User: The target is a bacterial DUF3459 domain-containing protein.

Target sequence: MYRLHQELIGLRRRHRWLHRARTEAVHVANEQLVYRSAGDGGRLLVALNLADAPARVPAPGAGELLAGAATVGGGSAQLPPHGWAVLAG

Starting minibinder: GGSFALEAFKLNGKPIIFLFGDYSDDDDNYVYLYELKFKGNTVDIYEVKIPYDYFDELMNSLSEEDFDAKILELFSKYAKKPVLTLSNQ

In silico complex, binder last:
């Protein structure tokens, strides 16, 4: 079981991660979620691995890693256990 | 663009996401909590929105075990329907 980290305690701001009208599912499987979200500066791909093991998830068109942790290449993203990433694309 | 912080973990085997970020002045004082329930290739996403000061109080005043239990209670009490359901096509 994971614990909240000190850095979460220090943050005072929120992002509206699941704006339904702007969200499209890319991949849903095996405690894995990848979705695309559109914004003013372009599109974002959000990838989540909720499992206790590392996972490779589809990330079509993914570019720069903007937040979180992932190794991106070949239309996929490698995520650590309980990992997440926000990618340009 | 916006900035945000996200932490993914499991509480008693249930995937929970805390989402913190600064993207909208309207949401400055809130924390959004998300529980993801996977059923095959479908995920139901439940949302709890609580004041940041209340969330901070819970973290500072409760043991790890009591905090986890309180978070799960909030979903049970206030998140009766998913805010979003995503499926592979």
């Amino acid at each position: 079981m994971y614990r909240l980290h000190q850095e979460l305690i220090g943050l005072r701001r929120r992002h509206r991660w699941l704006h339904r009208a702007r969200t499209e599912a890319v991949h849903v499987a095996n405690e894995q979620l990848v979705y695309r979200s559109a914004g003013d500066g372009g599109r974002l791909l959000v990838a989540l691995n909720l499992a206790d093991a590392p996972a490779r998830v589809p990330a079509p068109g993914a570019g720069e890693l903007l937040a979180g942790a992932a190794t991106v290449g070949g239309g996929s993203a490698q995520l650590p256990p309980h990992g997440w990433a926000v990618l340009a694309g | 663009g916006g900035s945000f912080a996200l932490e993914a973990f499991k509480l008693n085997g249930k995937p929970i996401i805390f989402l913190f970020g600064d993207y909208s002045d309207d949401d400055d004082n809130y924390v959004y909590l998300y529980e993801l329930k996977f059923k095959g290739n479908t995920v139901d996403i439940y949302e709890v929105k609580i004041p940041y000061d209340y969330f901070d109080e819970l973290m500072n005043s409760l043991s790890e075990e009591d905090f986890d239990a309180k978070i799960l209670e909030l979903f049970s009490k206030y998140a009766k329907k998913p805010v979003l359901t995503l499926s592979n096509q």

Expert: All structures and outcomes here are computed, not measured, with each effect resting on a model's assessment of the interface.

User: The first trial gives the binder tyrosine in place of Phe18 and aspartate in place of Asn41. What happens?

Expert: Predicted binding is essentially unchanged, so the starting design remains the current lead. Strand position 18 makes no lasting contact either way, and loop position 41 only grazes target Val28.

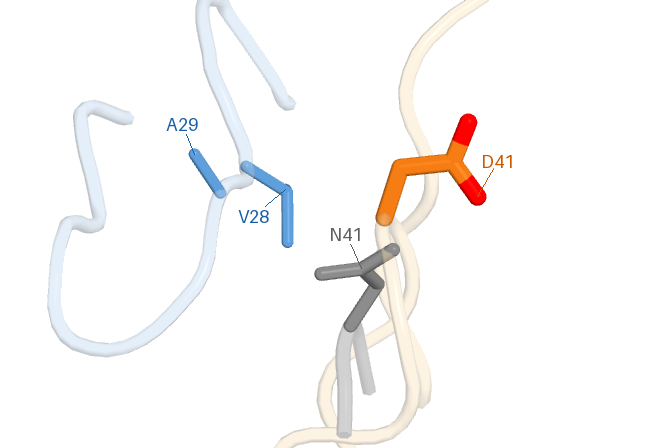
Aspartate in place of Asn41 near Val28 and Ala29, with the old side chain gray, the new one orange and target residues blue. The close-ups each come from a single predicted structure, whose polar contacts are dashed; the text goes by what most predictions agree on, which may be fewer bonds.

User: What about phenylalanine in place of Thr42 and leucine in place of Ser87?

Expert: These changes are expected to hurt badly and are dropped. Both original strand residues merely brush the target around Val28. The model cannot place the variant reliably, so contacts offer no explanation.

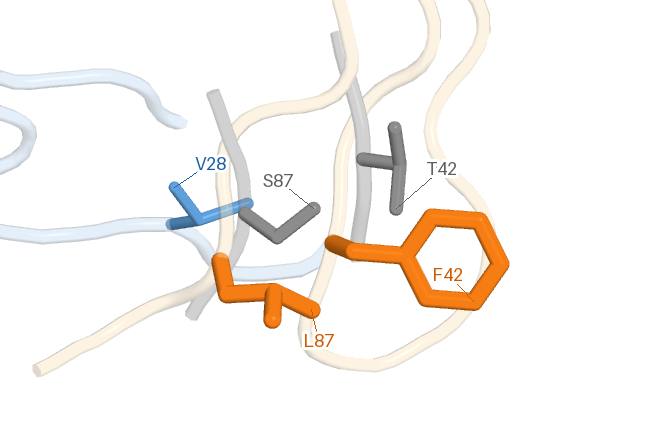
Leucine in place of Ser87 and phenylalanine in place of Thr42, with target Val28.

User: Tyrosine in place of Phe4, and asparagine in place of Pro15?

Expert: Predicted binding is stronger, making this the current lead. Loop residue 4 keeps target Ala67 but trades Trp84 and Val86 for His15 and Leu44. Position 15 loses its packing on target Leu50, while binder Glu7 gains target Leu4. Removing proline might favor the strand by restoring a backbone NH, but neither change is tested alone.

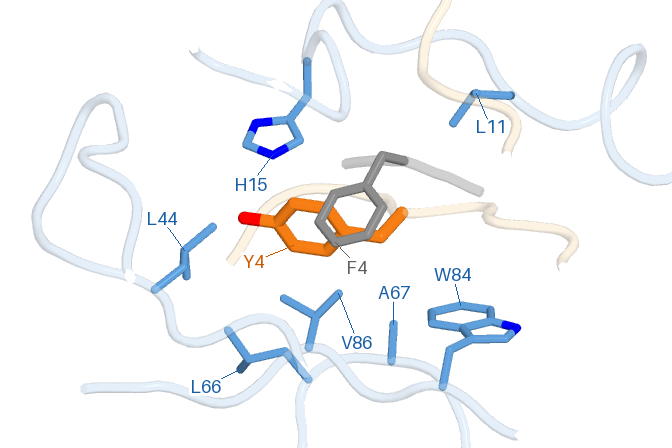
Tyrosine in place of Phe4, with target residues including His15, Leu44, Ala67 and Trp84.

User: Leucine in place of Ala8, and glutamate in place of Ser24?

Expert: The pair is predicted to boost binding and becomes the current lead, in a shifted pose. On the first strand, Ala8 hardly reaches target Leu48 and His82, whereas leucine nestles against both, plus Leu50 and Trp84. Loop position 24, previously free, forms a salt bridge with target Arg16. Fuller hydrophobic packing and charge pairing could both contribute.

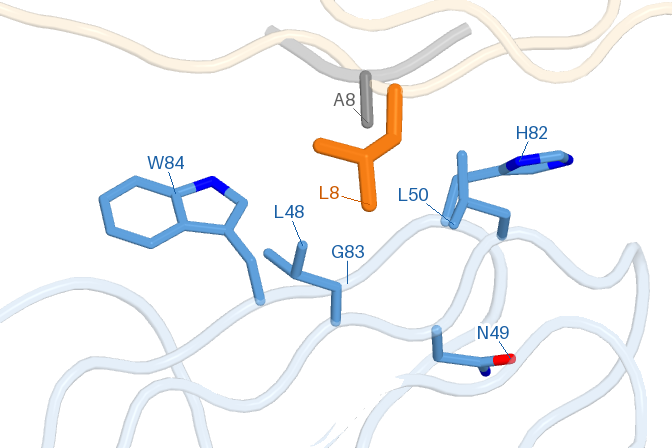
Leucine in place of Ala8 by target Leu48, Leu50, His82 and Trp84, with the old binder overlaid on the new pose.

User: Leucine in place of Phe38, and isoleucine in place of Leu86?

Expert: By the model, this variant is far less likely to bind, and it is discarded. On the third strand, Phe38 spans target Val28, Glu31, Gln32 and Leu50; on the fifth, Leu86 rests on target Thr23 and Leu33. No dependable pose emerges, though both changes preserve hydrophobicity, suggesting that shape matters.

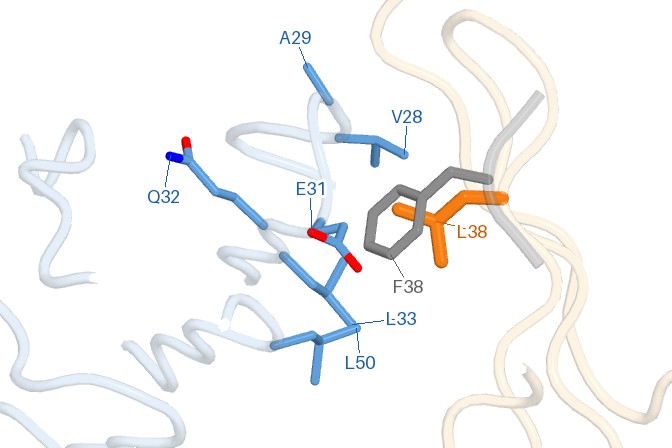
Leucine in place of Phe38, with target Val28, Glu31, Gln32 and Leu50.

User: Phenylalanine in place of Glu24, and isoleucine in place of Val43?

Expert: Predicted binding is much weaker, so the current lead stays. Phe24 gives up the salt bridge to target Arg16 and just skims Arg12. Ile43, on the fourth strand, retains target Val28 and Leu33, but the pose moves and binder Lys10, Leu36 and Phe38 each lose a contact. Lost charge or added bulk could be responsible.

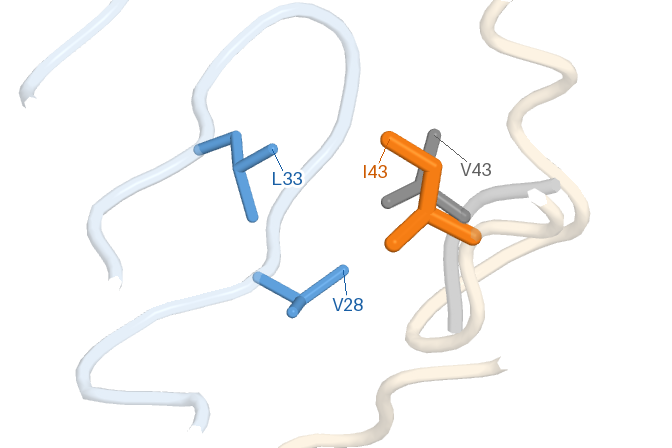
Isoleucine in place of Val43 beside target Val28 and Leu33.

User: Aspartate in place of Asn15, and glutamate in place of Leu19?

Expert: These second-strand changes make no real predicted difference and are not kept. In the current lead, Asn15 hydrogen-bonds to target Glu31 and touches Leu50. Aspartate keeps Leu50 but sets like charges together, while Glu19 newly brushes target His15, Arg16 and Trp17. The contacts do not explain why the repulsion is tolerated.

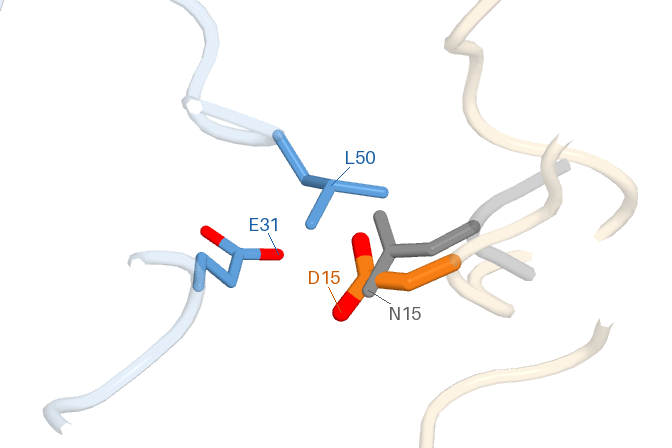
Aspartate in place of Asn15, with target Glu31 and Leu50.

User: Tyrosine in place of Leu6, and glutamate in place of Lys10?

Expert: This first-strand pair is expected to hurt and is left behind. Tyr6 still lies against target Trp84, but the pose shifts. Lys10 forms salt bridges with target Glu31 and Asp52 and a hydrogen bond to Leu50's backbone, all lost with glutamate. Reversing the charge beside an acidic patch is a plausible cause.

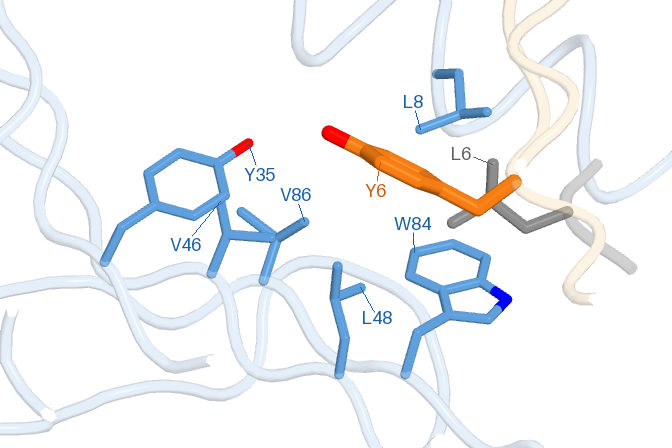
Tyrosine in place of Leu6, with target residues including Leu48, Trp84 and Val86.

User: Serine in place of Gly1, and glycine in place of Tyr4?

Expert: Predicted binding holds level, and so the current lead stands. Position 1 stays free. Tyr4, by now against target Leu8 and Arg12, gives way to a glycine that grazes target Leu4 and Trp84 in a shifted pose. This terminal loop seems not to need the ring.

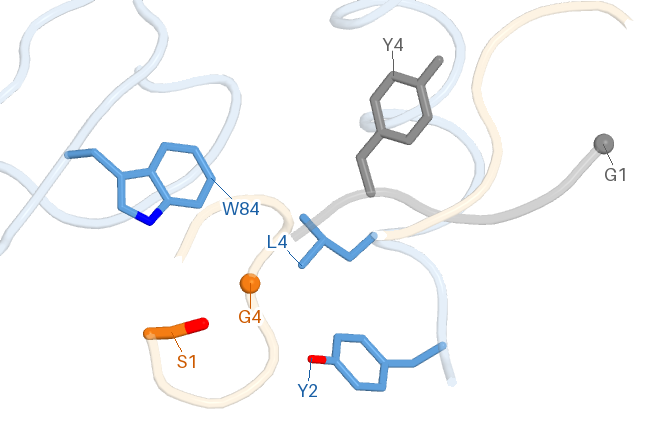
Glycine in place of Tyr4 and serine in place of Gly1, with target Tyr2, Leu4 and Trp84 and the old binder overlaid on the new pose.

User: Arginine in place of Lys10, and glutamine in place of Leu86?

Expert: Together they are predicted to diminish binding sharply, and neither is kept. There is no trustworthy pose to inspect. Arginine preserves the charge facing target Glu31 and Asp52, though with a bulkier tip, while glutamine brings a polar group to the site by target Leu33. Either could fit poorly.

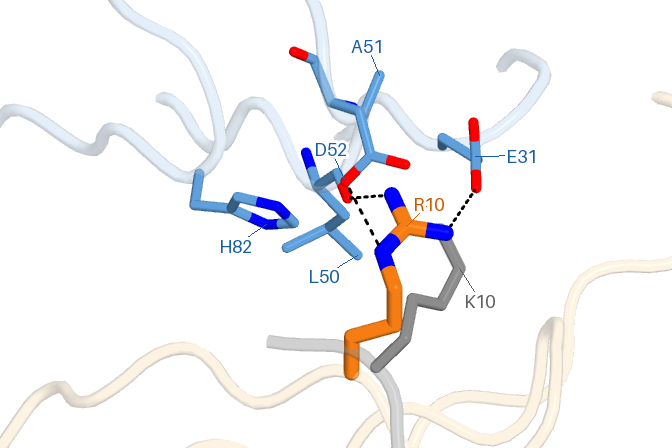
Arginine in place of Lys10, with target Glu31, Leu50 and Asp52.

User: Isoleucine in place of Leu19, and tyrosine in place of Phe38?

Expert: The model makes this variant less likely to bind, so it is set aside. Position 19 has no lasting contact either way. Tyr38 keeps target Val28 and hydrogen-bonds to the backbone of Ala29 and Gln32, but leaves Leu50. The pose shifts, and binder Leu36 and Val43 lose packing too. Satisfying the hydroxyl may cost more than it returns.

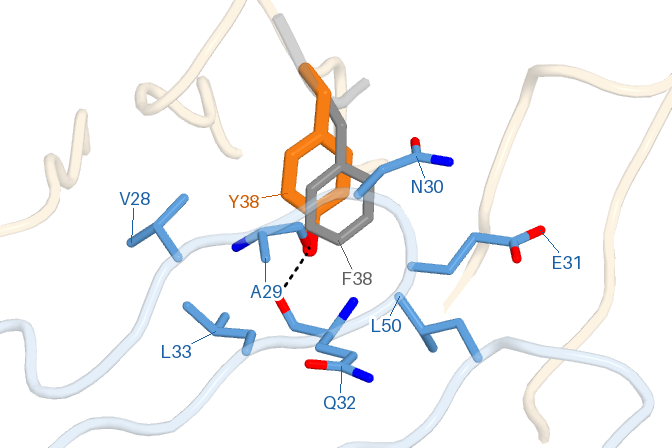
Tyrosine in place of Phe38 among target Val28, Ala29, Gln32 and Leu50.

User: Leucine in place of Phe38, this time with phenylalanine in place of Leu86?

Expert: A large drop in predicted binding leaves the current lead in place. The model again finds no reliable arrangement. Leucine may underfill the space between target Val28 and Leu50, or the ring at 86 may crowd target Leu33.

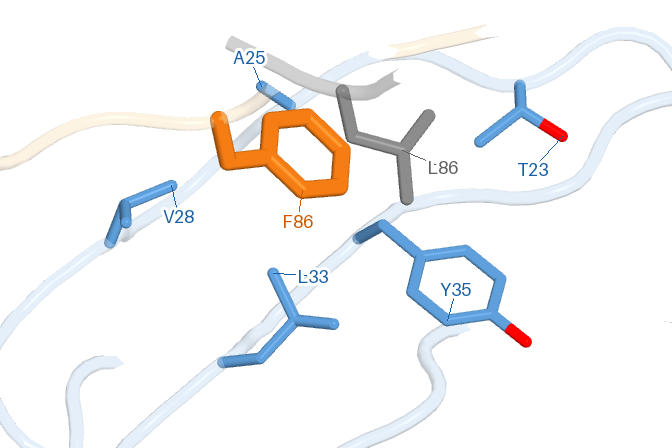
Phenylalanine in place of Leu86, with target Thr23, Ala25 and Leu33.

User: Valine in place of Leu6, and lysine in place of Leu86?

Expert: They are expected to hurt greatly and are not adopted. Val6 keeps contact with target Trp84. Lys86 touches target Ala25 and hydrogen-bonds to Thr23's backbone, but both it and binder Val43 lose target Leu33. Every replacement for Leu86 has accompanied a large predicted loss, suggesting that leucine's fit matters, although each came with another change.

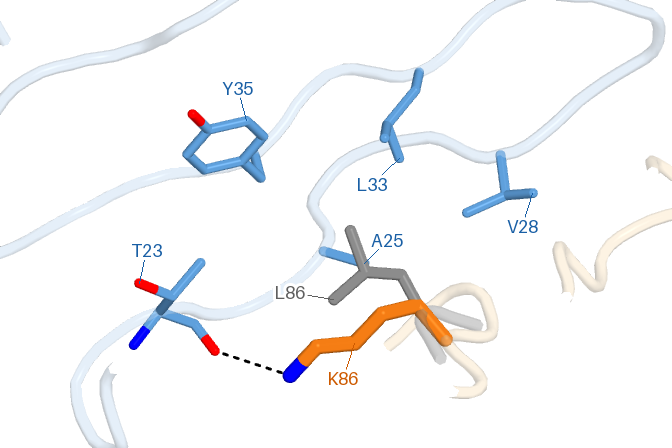
Lysine in place of Leu86 near target Thr23, Ala25 and Leu33.

User: Serine in place of Val83, and alanine in place of Asn88?

Expert: This design is more likely to bind, by the model, and becomes the current lead. Strand position 83 has no lasting contact before or after. In the terminal loop, Ala88 keeps target His27 and Val28 and adds Ala25, but loses asparagine's hydrogen bond to Val28's backbone. Binder Asn41 takes over that bond as the pose shifts. The smaller residue may seat better, though serine could also contribute.

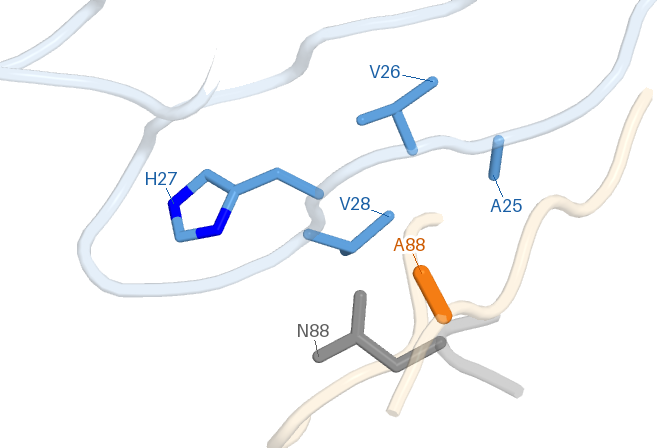
Alanine in place of Asn88 alongside target Ala25, His27 and Val28.

User: Methionine in place of Leu6, and phenylalanine in place of Leu8?

Expert: Predicted binding is weaker, so both leucines stay. Met6 adds target Trp17 and Leu48, and Phe8 also reaches Leu48. However, the pose moves: binder Lys10 loses its links to target Leu50 and Asp52, and binder Asn41 its bond to target Val28. The extra bulk may displace these polar anchors.

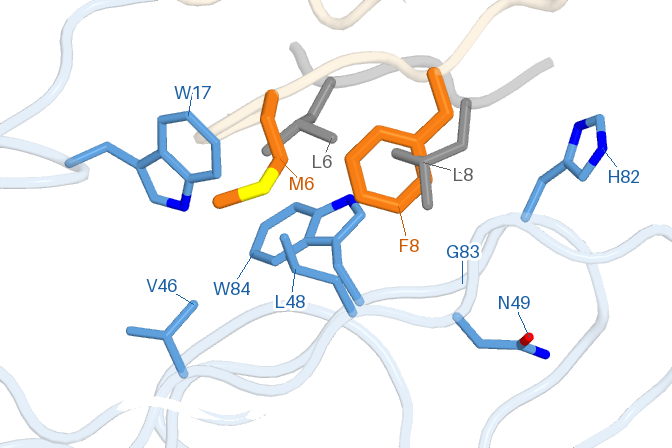
Phenylalanine in place of Leu8 and methionine in place of Leu6, with target Trp17, Leu48, His82 and Trp84.

User: Serine in place of Gly2, and glutamate in place of Asp26?

Expert: The expected effect is negligible, and neither is carried forward. Both loop positions lack lasting contacts before and after. Binder Lys10 loses target Asp52 and binder Ile17 loses target Leu50, apparently at little cost.

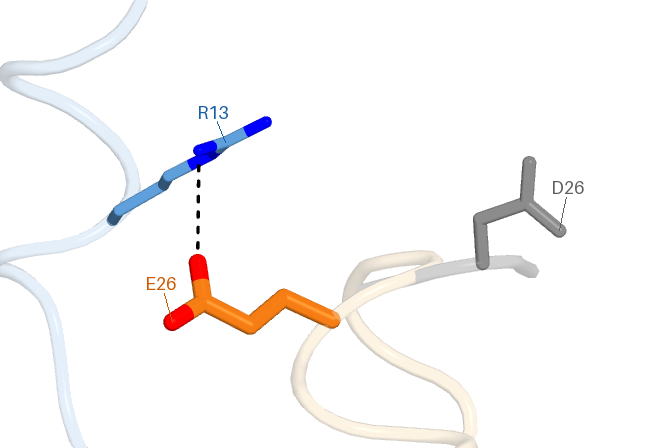
Glutamate in place of Asp26, with target Arg13 and the old binder overlaid on the new pose.

User: Glutamate in place of Leu6, and leucine in place of Gly40?

Expert: These are predicted to diminish binding severely and are dropped. Glu6 abandons both the packing and the backbone hydrogen bond with target Trp84, touching Met1 instead. Loop residue Leu40 only skims target Ala29, and binder Lys10, Asn15 and Asn41 lose polar contacts in a shifted pose. Charge may not suit the site by Trp84, or the loop may need glycine's flexibility.

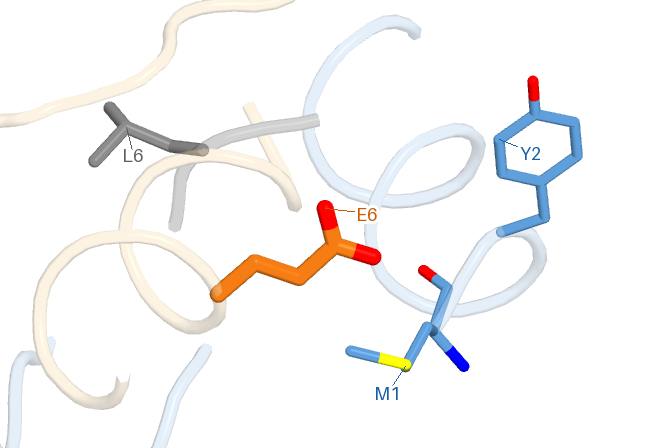
Glutamate in place of Leu6, with target Met1 and Tyr2 and the old binder overlaid on the new pose.

User: Which design is best overall, and what does this target want?

Expert: The best carries Tyr4, Leu8, Asn15, Glu24, Ser83 and Ala88. Its predicted binding is far stronger than the starting design's, with a confidently modelled interface.

Final sequence: GGSYALELFKLNGKNIIFLFGDYEDDDDNYVYLYELKFKGNTVDIYEVKIPYDYFDELMNSLSEEDFDAKILELFSKYAKKPSLTLSAQ

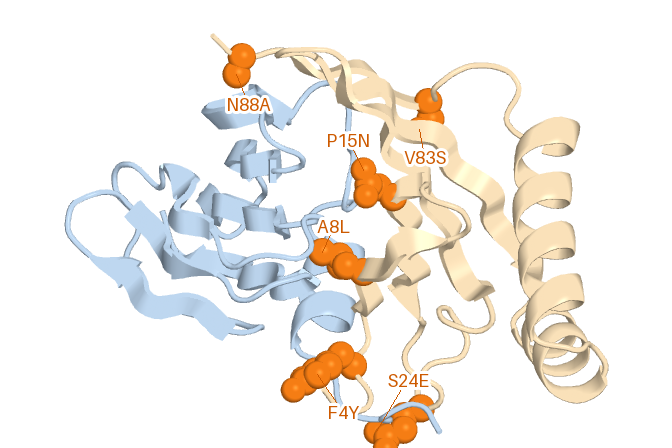
The whole final complex, with the target pale blue, the binder pale orange and side chains that differ from the start as orange spheres.

The predictions favor closely fitted hydrophobic side chains on the binder's strands: Leu6 and Leu8 against target Trp84, Phe38 between target Val28 and Leu50, and Val43 and Leu86 against target Leu33. A small Ala88 suits the stretch from target Ala25 to Val28.

Around that packing, they favor binder Lys10 facing target Glu31 and Asp52, with binder Asn15 and Asn41 hydrogen-bonding to target Glu31 and Val28's backbone, respectively. Binder Asp25 and Asp27 pair with target Arg13, though neither is varied. Binder positions 1, 2, 4, 18, 19 and 26 appear tolerant.

Since every trial pairs two changes, individual preferences remain inferences. The predictions argue against replacing Phe38 or Leu86, putting negative charge at 6 or 10, and enlarging 6 and 8 or 42 and 87 together.